The binder covered a largely helical surface of a DUF3848 domain-containing protein from Blautia, together with an adjoining loop and the target's C-terminal tail. The middle of this surface was mostly nonpolar, with charged residues along its edges.

Target sequence: MGVKQDYLMRMINDIVRGLALVLTGKKEVRYELPQEQERTEEENLYARILEMADRGEINEAENILLGDFPENTPDYGIMVADFYQHLDEFDDDFLEEHDYSREEILEGLESLAEEYGLTES

Starting design, a 71-residue minibinder: PLSEEEKEAIRKRLKKEFEEQFLEYRAKYGYGEIGLRAALAATWLEFAYGPSDFEKEVLLERIDELLEKYQ

This is the structural model for those sequences.
């Protein structure tokens, strides 16, 4: 892993902590899905999105989460932060192989932070 | 490696600077619980890039202190 990728991972983690603070008052994102039989429809959809990302369908998973997710989903901001935290666990080769990048993780988190007023344009 | 005296000087300086910046953001975001969280988050993001692991631990400790002090 190169020096630039290490720097990006540190920046990602720092932004995730900021989002956790504003969204939950905690310093880390801890999102847990209920057992399958106790999930809402939104939670089932998120589980599918994570499975898609794990299979390498990262851009498609992101598009569904950001573009097709039900409005007024409880804890949506935390869910999005959890998604990018999940993507940051992939190595560089997996991301690149599937037409994605660690820079895109950072951009997604920066956009989310801007929506909550944590950064200025 | 830093001496214990150097670490204590850094801790004191960072905790002071963090609270000063936090108070500026809190005036902007408001004095309720949401404003408190947003001010802490914004201050964290300004301070987070560049510090050593030791300095980040100091900042995280300061966040806990300010949450208790101002809630």

At the start, binder helix 2 lay against target Ile15, Gly18, Val22 and Leu118, while helix 3 formed salt bridges with target Arg10, Asp14 and Lys27. All structures were modeled, and every binding outcome is a prediction drawn from them, not a measurement. Each design was built on and compared with the current lead, the best design up to that point.

## Design 1: position 63

With valine in place of Ile63, predicted affinity stayed near that of the starting design. Both side chains rested against target Leu21 and Lys27 from helix 3, suggesting that isoleucine's extra carbon added little. The substitution was not kept.

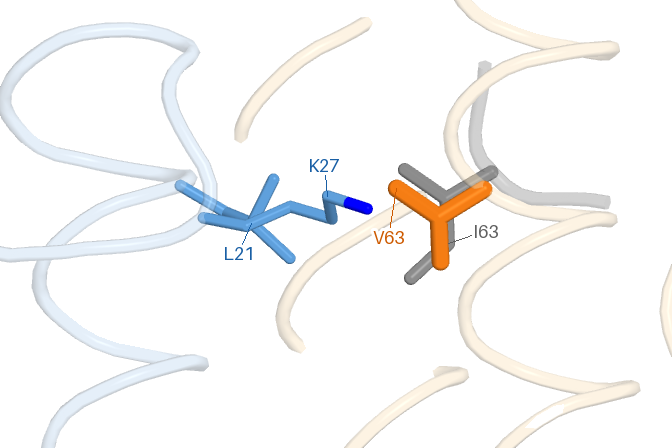
Valine (orange) in place of Ile63 (gray), with target Leu21 and Lys27 in blue. Here and below, any dashes link polar atoms that lie close in one sampled model; a bond that most other predictions lack is treated as absent in the text.

## Design 2: positions 1, 38 and 67

The net result of methionine in place of Pro1 and lysines in place of Ala38 and Leu67 was essentially unchanged predicted binding. Position 1 stayed off the interface. Lys38 packed against target Val22 and Lys67 hydrogen-bonded to the backbone of target Gly25, residues their predecessors had only grazed. The added contacts brought no clear benefit, and the starting design remained the current lead.

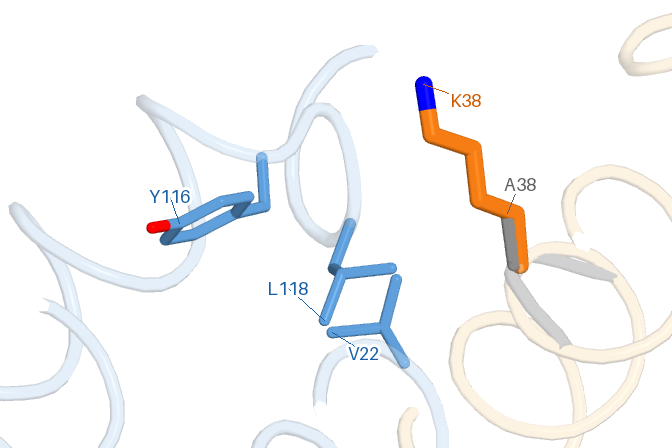
Lysine in place of Ala38, with target Val22, Tyr116 and Leu118.

## Design 3: position 45

For the binder carrying phenylalanine in place of Leu45, modeled association was less favorable than for the current lead. The ring, on helix 2, kept leucine's contacts with target Ile15 and Leu118 and also reached target Gly18. A rigid aromatic group may have fitted this nonpolar patch less comfortably, and leucine was retained.

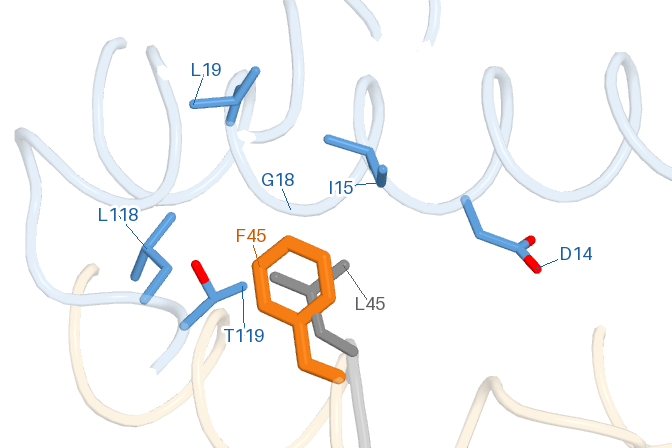
Phenylalanine in place of Leu45, with target Ile15, Gly18 and Leu118.

## Design 4: position 42

Leucine in place of Ala42 greatly improved predicted binding. Alanine had scarcely reached target Leu118, whereas leucine packed against it, probably burying more nonpolar surface between helix 2 and the target's tail. Binder Ala41 also gained contact with target Leu21 and Val22, although binder Tyr29 and Tyr49 lost their respective contacts with target Gly117 and Met11. This design became the current lead.

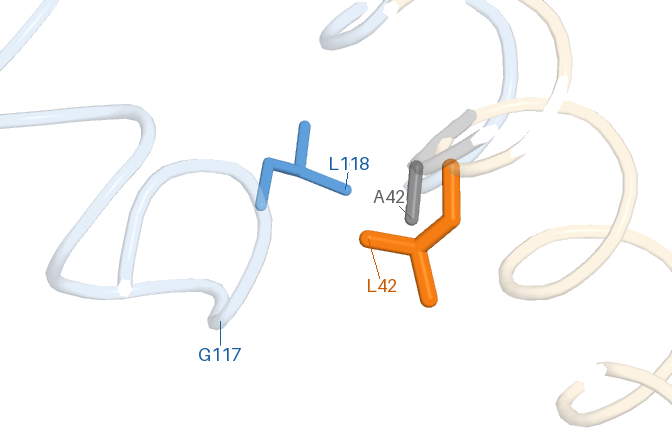
Leucine in place of Ala42, with target Gly117 and Leu118.

## Design 5: positions 9, 38 and 51

Introducing lysines in place of Ala9 and Ala38, with alanine in place of Pro51, gave a much weaker predicted binder. Position 9 remained out of contact, position 51 lost its backbone hydrogen bond to target Arg10, and Lys38 bonded to the backbone of target Glu114. The binder shifted, and its Arg37 no longer lay against target Thr24 and Gly25. No single substitution could be blamed, and none was kept.

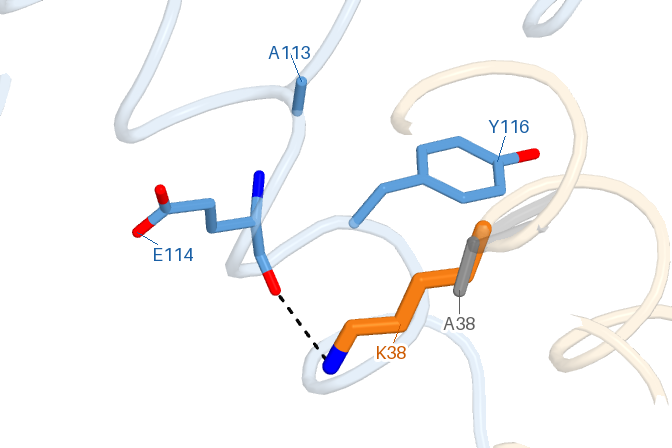
Lysine in place of Ala38, with target Ala113, Glu114 and Tyr116 and the old binder overlaid on the new pose.

## Design 6: positions 51, 53 and 60

With leucine in place of Pro51, serine in place of Asp53 and phenylalanine in place of Leu60, predicted affinity fell. Target Arg10 lost both its hydrogen bond to the binder's backbone at position 51 and its salt bridge to binder Asp53, which neutral serine could not replace. Phe60 kept contact with target Arg17 and added target Lys27. The lost charge pair was a plausible but unisolated cause, and the current lead stood.

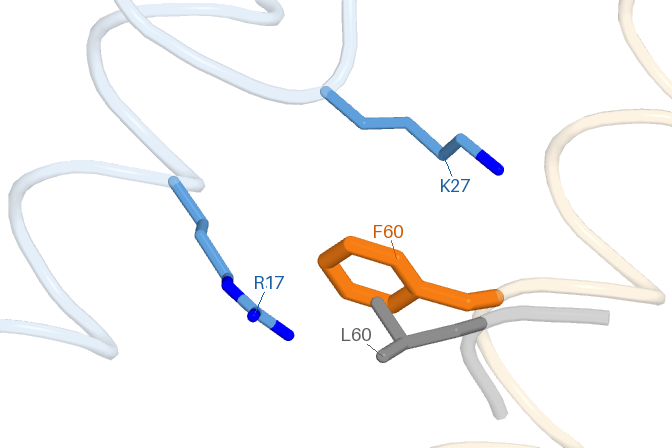
Phenylalanine in place of Leu60, with target Arg17 and Lys27.

## Design 7: position 64

The outcome for glutamate in place of Asp64 was far poorer predicted binding. Glutamate still touched target Lys27 and reached target Leu21, but the salt bridge to that lysine disappeared and the binder moved on the surface. Because the charge was unchanged, side-chain length appeared to matter here. Aspartate was retained.

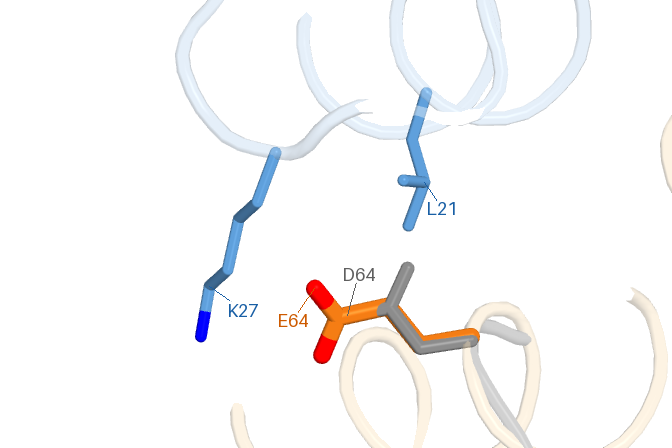
Glutamate in place of Asp64, with target Leu21 and Lys27 and the old binder overlaid on the new pose.

## Design 8: position 51

For the binder carrying alanine in place of Pro51, modeled association was more favorable than for the current lead. Local contacts did not explain this, since the loop residue lost its backbone hydrogen bond to target Arg10. Removing proline's constraint may have let the helices settle: binder Arg37 gained a bond to the backbone of target Thr24, and binder Leu40 and Leu60 reached target Leu21 and Lys27, respectively. Ala51 was carried forward alongside Leu42.

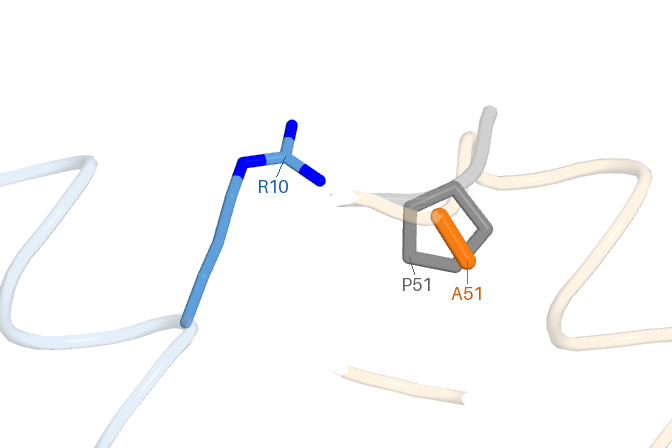
Alanine in place of Pro51, with target Arg10.

## Design 9: position 60

Tyrosine in place of Leu60 worsened predicted binding. Both residues lay against target Arg17 and Lys27, so the contacts offered no explanation. The ring may have been too bulky beside these long side chains, and leucine stayed.

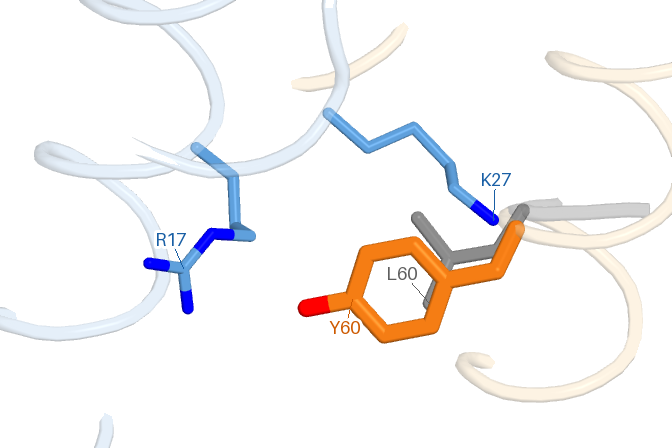
Tyrosine in place of Leu60, with target Arg17 and Lys27.

## Design 10: positions 37, 41 and 49

Putting serine in place of Arg37, histidine in place of Ala41 and isoleucine in place of Tyr49 produced a far weaker predicted binder. It could not be placed reliably, leaving its contacts unknown. Arg37 had hydrogen-bonded to the backbone of target Leu23 and Thr24, Ala41 had sat against target Gly18, and Tyr49 had only brushed target Tyr7. Lost bonds or crowding by histidine could have contributed, and the design was dropped.

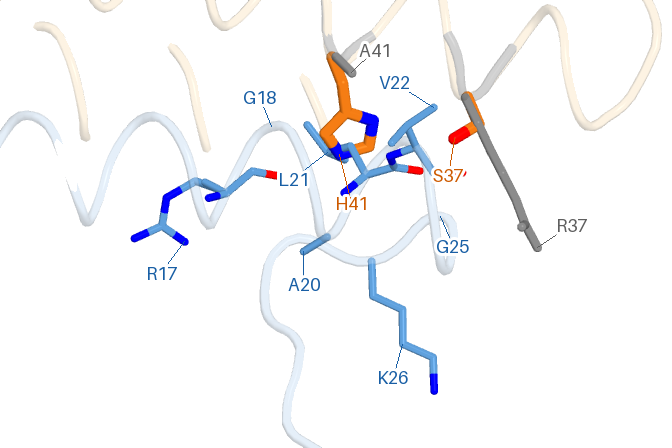
Serine in place of Arg37 and histidine in place of Ala41, overlaid on the earlier pose with target Gly18, Val22 and Gly25.

## Design 11: positions 34, 38 and 67

With glutamine in place of Ile34 and lysines in place of Ala38 and Leu67, predicted affinity rose. Gln34 lightly touched target Val22, where isoleucine had made no lasting contact. Lys38 lay against target Gly117, Lys67 hydrogen-bonded to the backbone of target Gly25, and binder Tyr25 gained contact with target Glu120.

Long polar side chains plausibly suited the rim of the site. However, the same lysines had brought no gain in design 2, on a different background, so no substitution could be credited alone. All three entered the current lead.

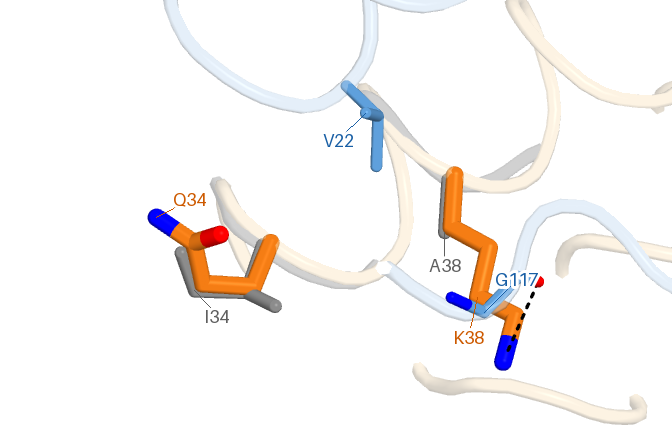
Lysine in place of Ala38 and glutamine in place of Ile34, with target Val22 and Gly117.

## Design 12: positions 37, 44 and 61

The net result of isoleucine in place of Arg37, tyrosine in place of Trp44 and lysine in place of Glu61 was much poorer predicted binding. Ile37 packed against target Leu21 and Val22 but could not reproduce arginine's hydrogen bond to the backbone of target Leu23. Tyr44 lost tryptophan's bond to the backbone of target Asp14 and its contact with target Leu21. Position 61 stayed off the interface, making the helix 2 changes the likelier causes. None was kept.

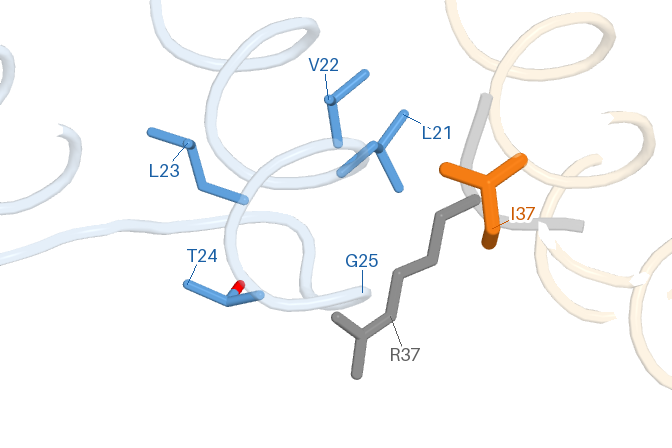
Isoleucine in place of Arg37, with target Leu21 through Gly25.

## Design 13: positions 25, 42 and 60

For the binder carrying glutamine in place of Tyr25, phenylalanine in place of Leu42 and tyrosine in place of Leu60, modeled association was strongly disfavored. Gln25, on helix 1, lost tyrosine's hydrogen bond and packing with target Glu120. Phe42 reached that glutamate as well as target Leu118, and Tyr60 hydrogen-bonded to target Arg17. Tyr60 had already been unfavorable alone, but the other contributions were unresolved. The current lead was unchanged.

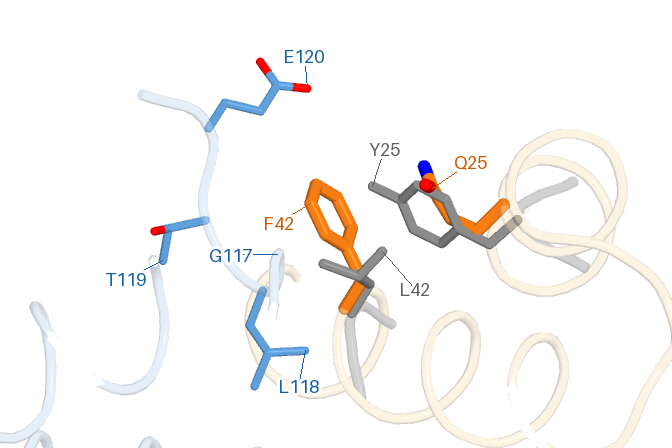
Phenylalanine in place of Leu42 and glutamine in place of Tyr25, with target Gly117 through Glu120.

## Design 14: positions 38, 41 and 45

Aspartate in place of Lys38, serine in place of Ala41 and isoleucine in place of Leu45 together worsened predicted binding. Asp38 lost contact with target Gly117, while Ser41 kept alanine's contacts and added target Leu21. Ile45 touched target Gly18 but no longer target Ile15 or Leu118, suggesting that branching nearer the backbone filled this patch poorly. The effects were not separated, and the design was set aside.

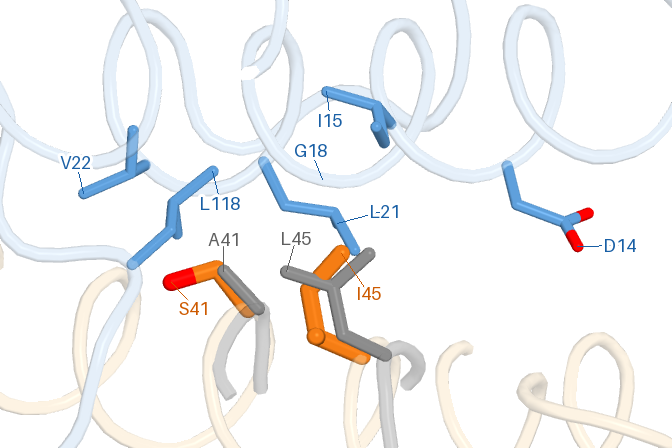
Serine in place of Ala41 and isoleucine in place of Leu45, with target Ile15, Gly18, Leu21, Val22 and Leu118.

## Design 15: positions 28, 41 and 52

Introducing alanine in place of Lys28, leucine in place of Ala41 and glutamine in place of Ser52 gave a much weaker predicted binder. Position 28 lost its hydrogen bond to the backbone of target Ser121, and position 52 its faint contact with target Arg10. Leu41 still faced target Gly18 but exchanged target Val22 for target Leu118 as the binder shifted. Its bulk may have prevented close approach of the helices, though it was not tested alone. Nothing was carried forward.

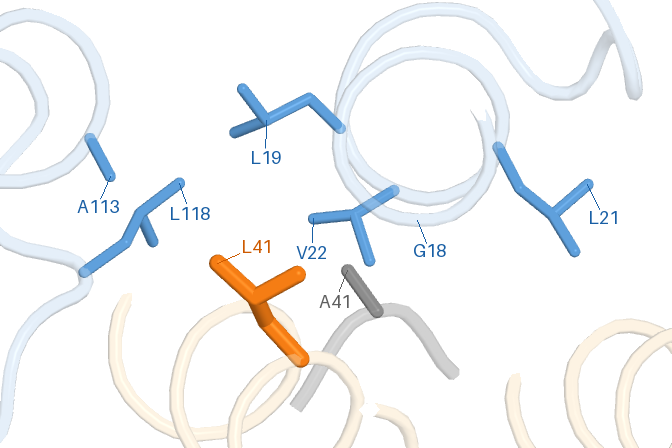
Leucine in place of Ala41, with target Gly18, Val22 and Leu118.

## Design 16: positions 3, 24 and 68

With glutamate in place of Ser3 and lysines in place of Glu24 and Glu68, predicted affinity was about the same. None of these positions engaged the target before or after, which probably explained why even charge reversals were tolerated. The current lead stood.

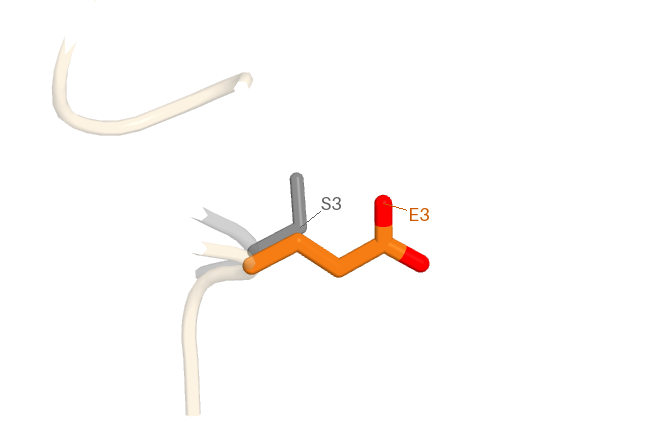
Glutamate in place of Ser3, with no target residue near enough to show.

## Design 17: positions 25, 28 and 41

The outcome for serine in place of Tyr25, histidine in place of Lys28 and arginine in place of Ala41 was far poorer predicted binding. No dependable bound arrangement emerged. Tyr25 and Lys28 had hydrogen-bonded to the target's tail, and arginine was probably too large for the space opposite target Gly18. Either change could have mattered, and the design was discarded.

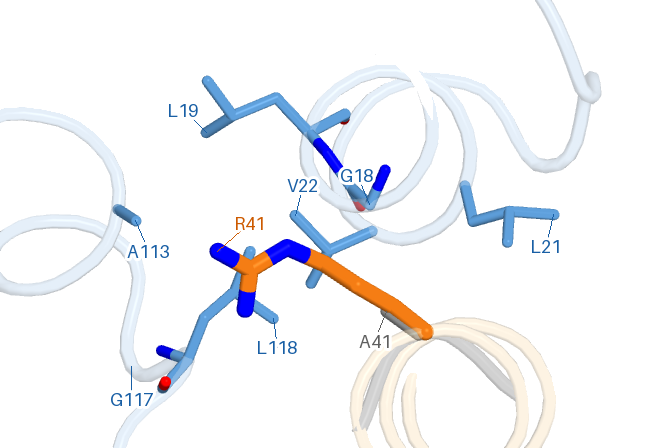
Arginine in place of Ala41, overlaid on the earlier pose with target Gly18, Val22 and Leu118.

## Design 18: position 60

For the binder carrying asparagine in place of Leu60, modeled association was on par with the current lead. Asparagine kept the packing against target Arg17 and Lys27, and hydrogen-bonded to the former through its side chain and the latter through its backbone. The cost of shedding water, or the lost packing of binder Tyr25 against target Glu120, may have offset these bonds. Leucine was retained.

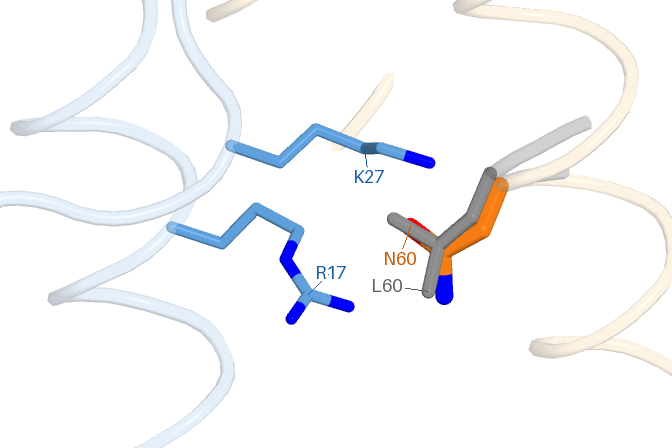
Asparagine in place of Leu60, with target Arg17 and Lys27.

## Design 19: position 40

Tyrosine in place of Leu40 left predicted binding largely unaffected. Both residues only grazed target Leu21, suggesting spare room at this edge of helix 2. The substitution was not adopted.

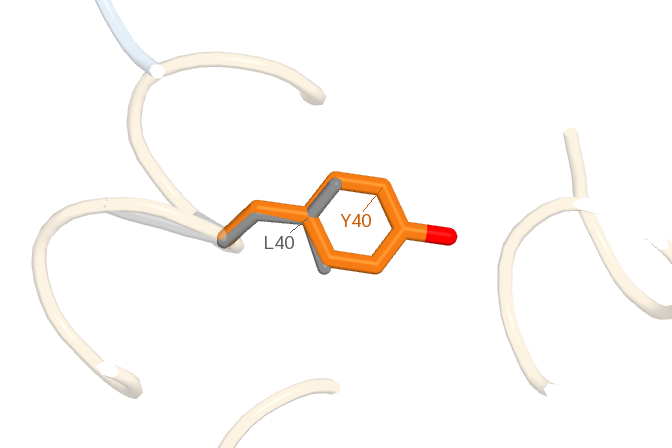
Tyrosine in place of Leu40, with no target residue near enough to show.

## What the predictions favored

Design 11 ranked best overall, with a confidently modeled interface and far better predicted binding than the start. It differed by carrying Gln34, Lys38, Leu42, Ala51 and Lys67.

Final sequence: PLSEEEKEAIRKRLKKEFEEQFLEYRAKYGYGEQGLRKALALTWLEFAYGASDFEKEVLLERIDELKEKYQ

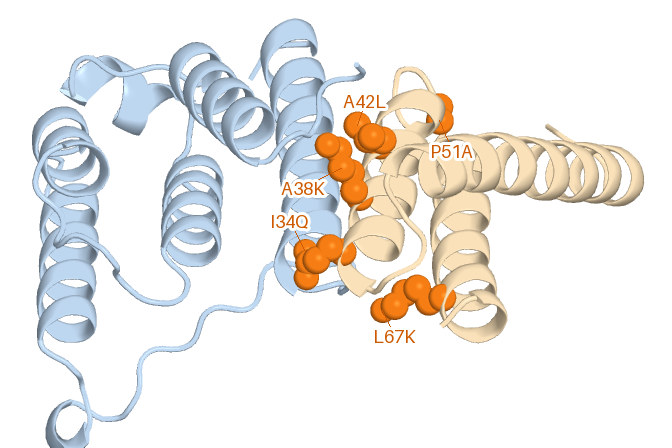
The final complex, with the target pale blue, the binder pale orange and side chains that differ from the start as orange spheres.

The predictions favored a closely fitted nonpolar center on binder helix 2: leucine at 42 against target Leu118, leucine at 45 against target Ile15 and Leu118, and a small residue at 41 opposite target Gly18. Binder Arg37 and Trp44 combined packing with hydrogen bonds to the target's backbone, while binder Tyr25 and Lys28 held the tail. Support for these four residues and for Ala41 came only from combined substitutions, as did that for the polar rim at 34, 38 and 67.

Around this center, the favored design paired its Asp53, Lys56 and Asp64 with target Arg10, Asp14 and Lys27, respectively. Alanine was preferred to proline at 51, and its backbone bonded to target Arg10 in the final model. Position 60 accepted leucine or asparagine, and position 63 isoleucine or valine. The predictions argued directly against phenylalanine at 45, tyrosine at 60 and glutamate at 64, and more tentatively against bulky side chains at 41 or giving up the hydrogen bonds at 25, 28, 37 and 44.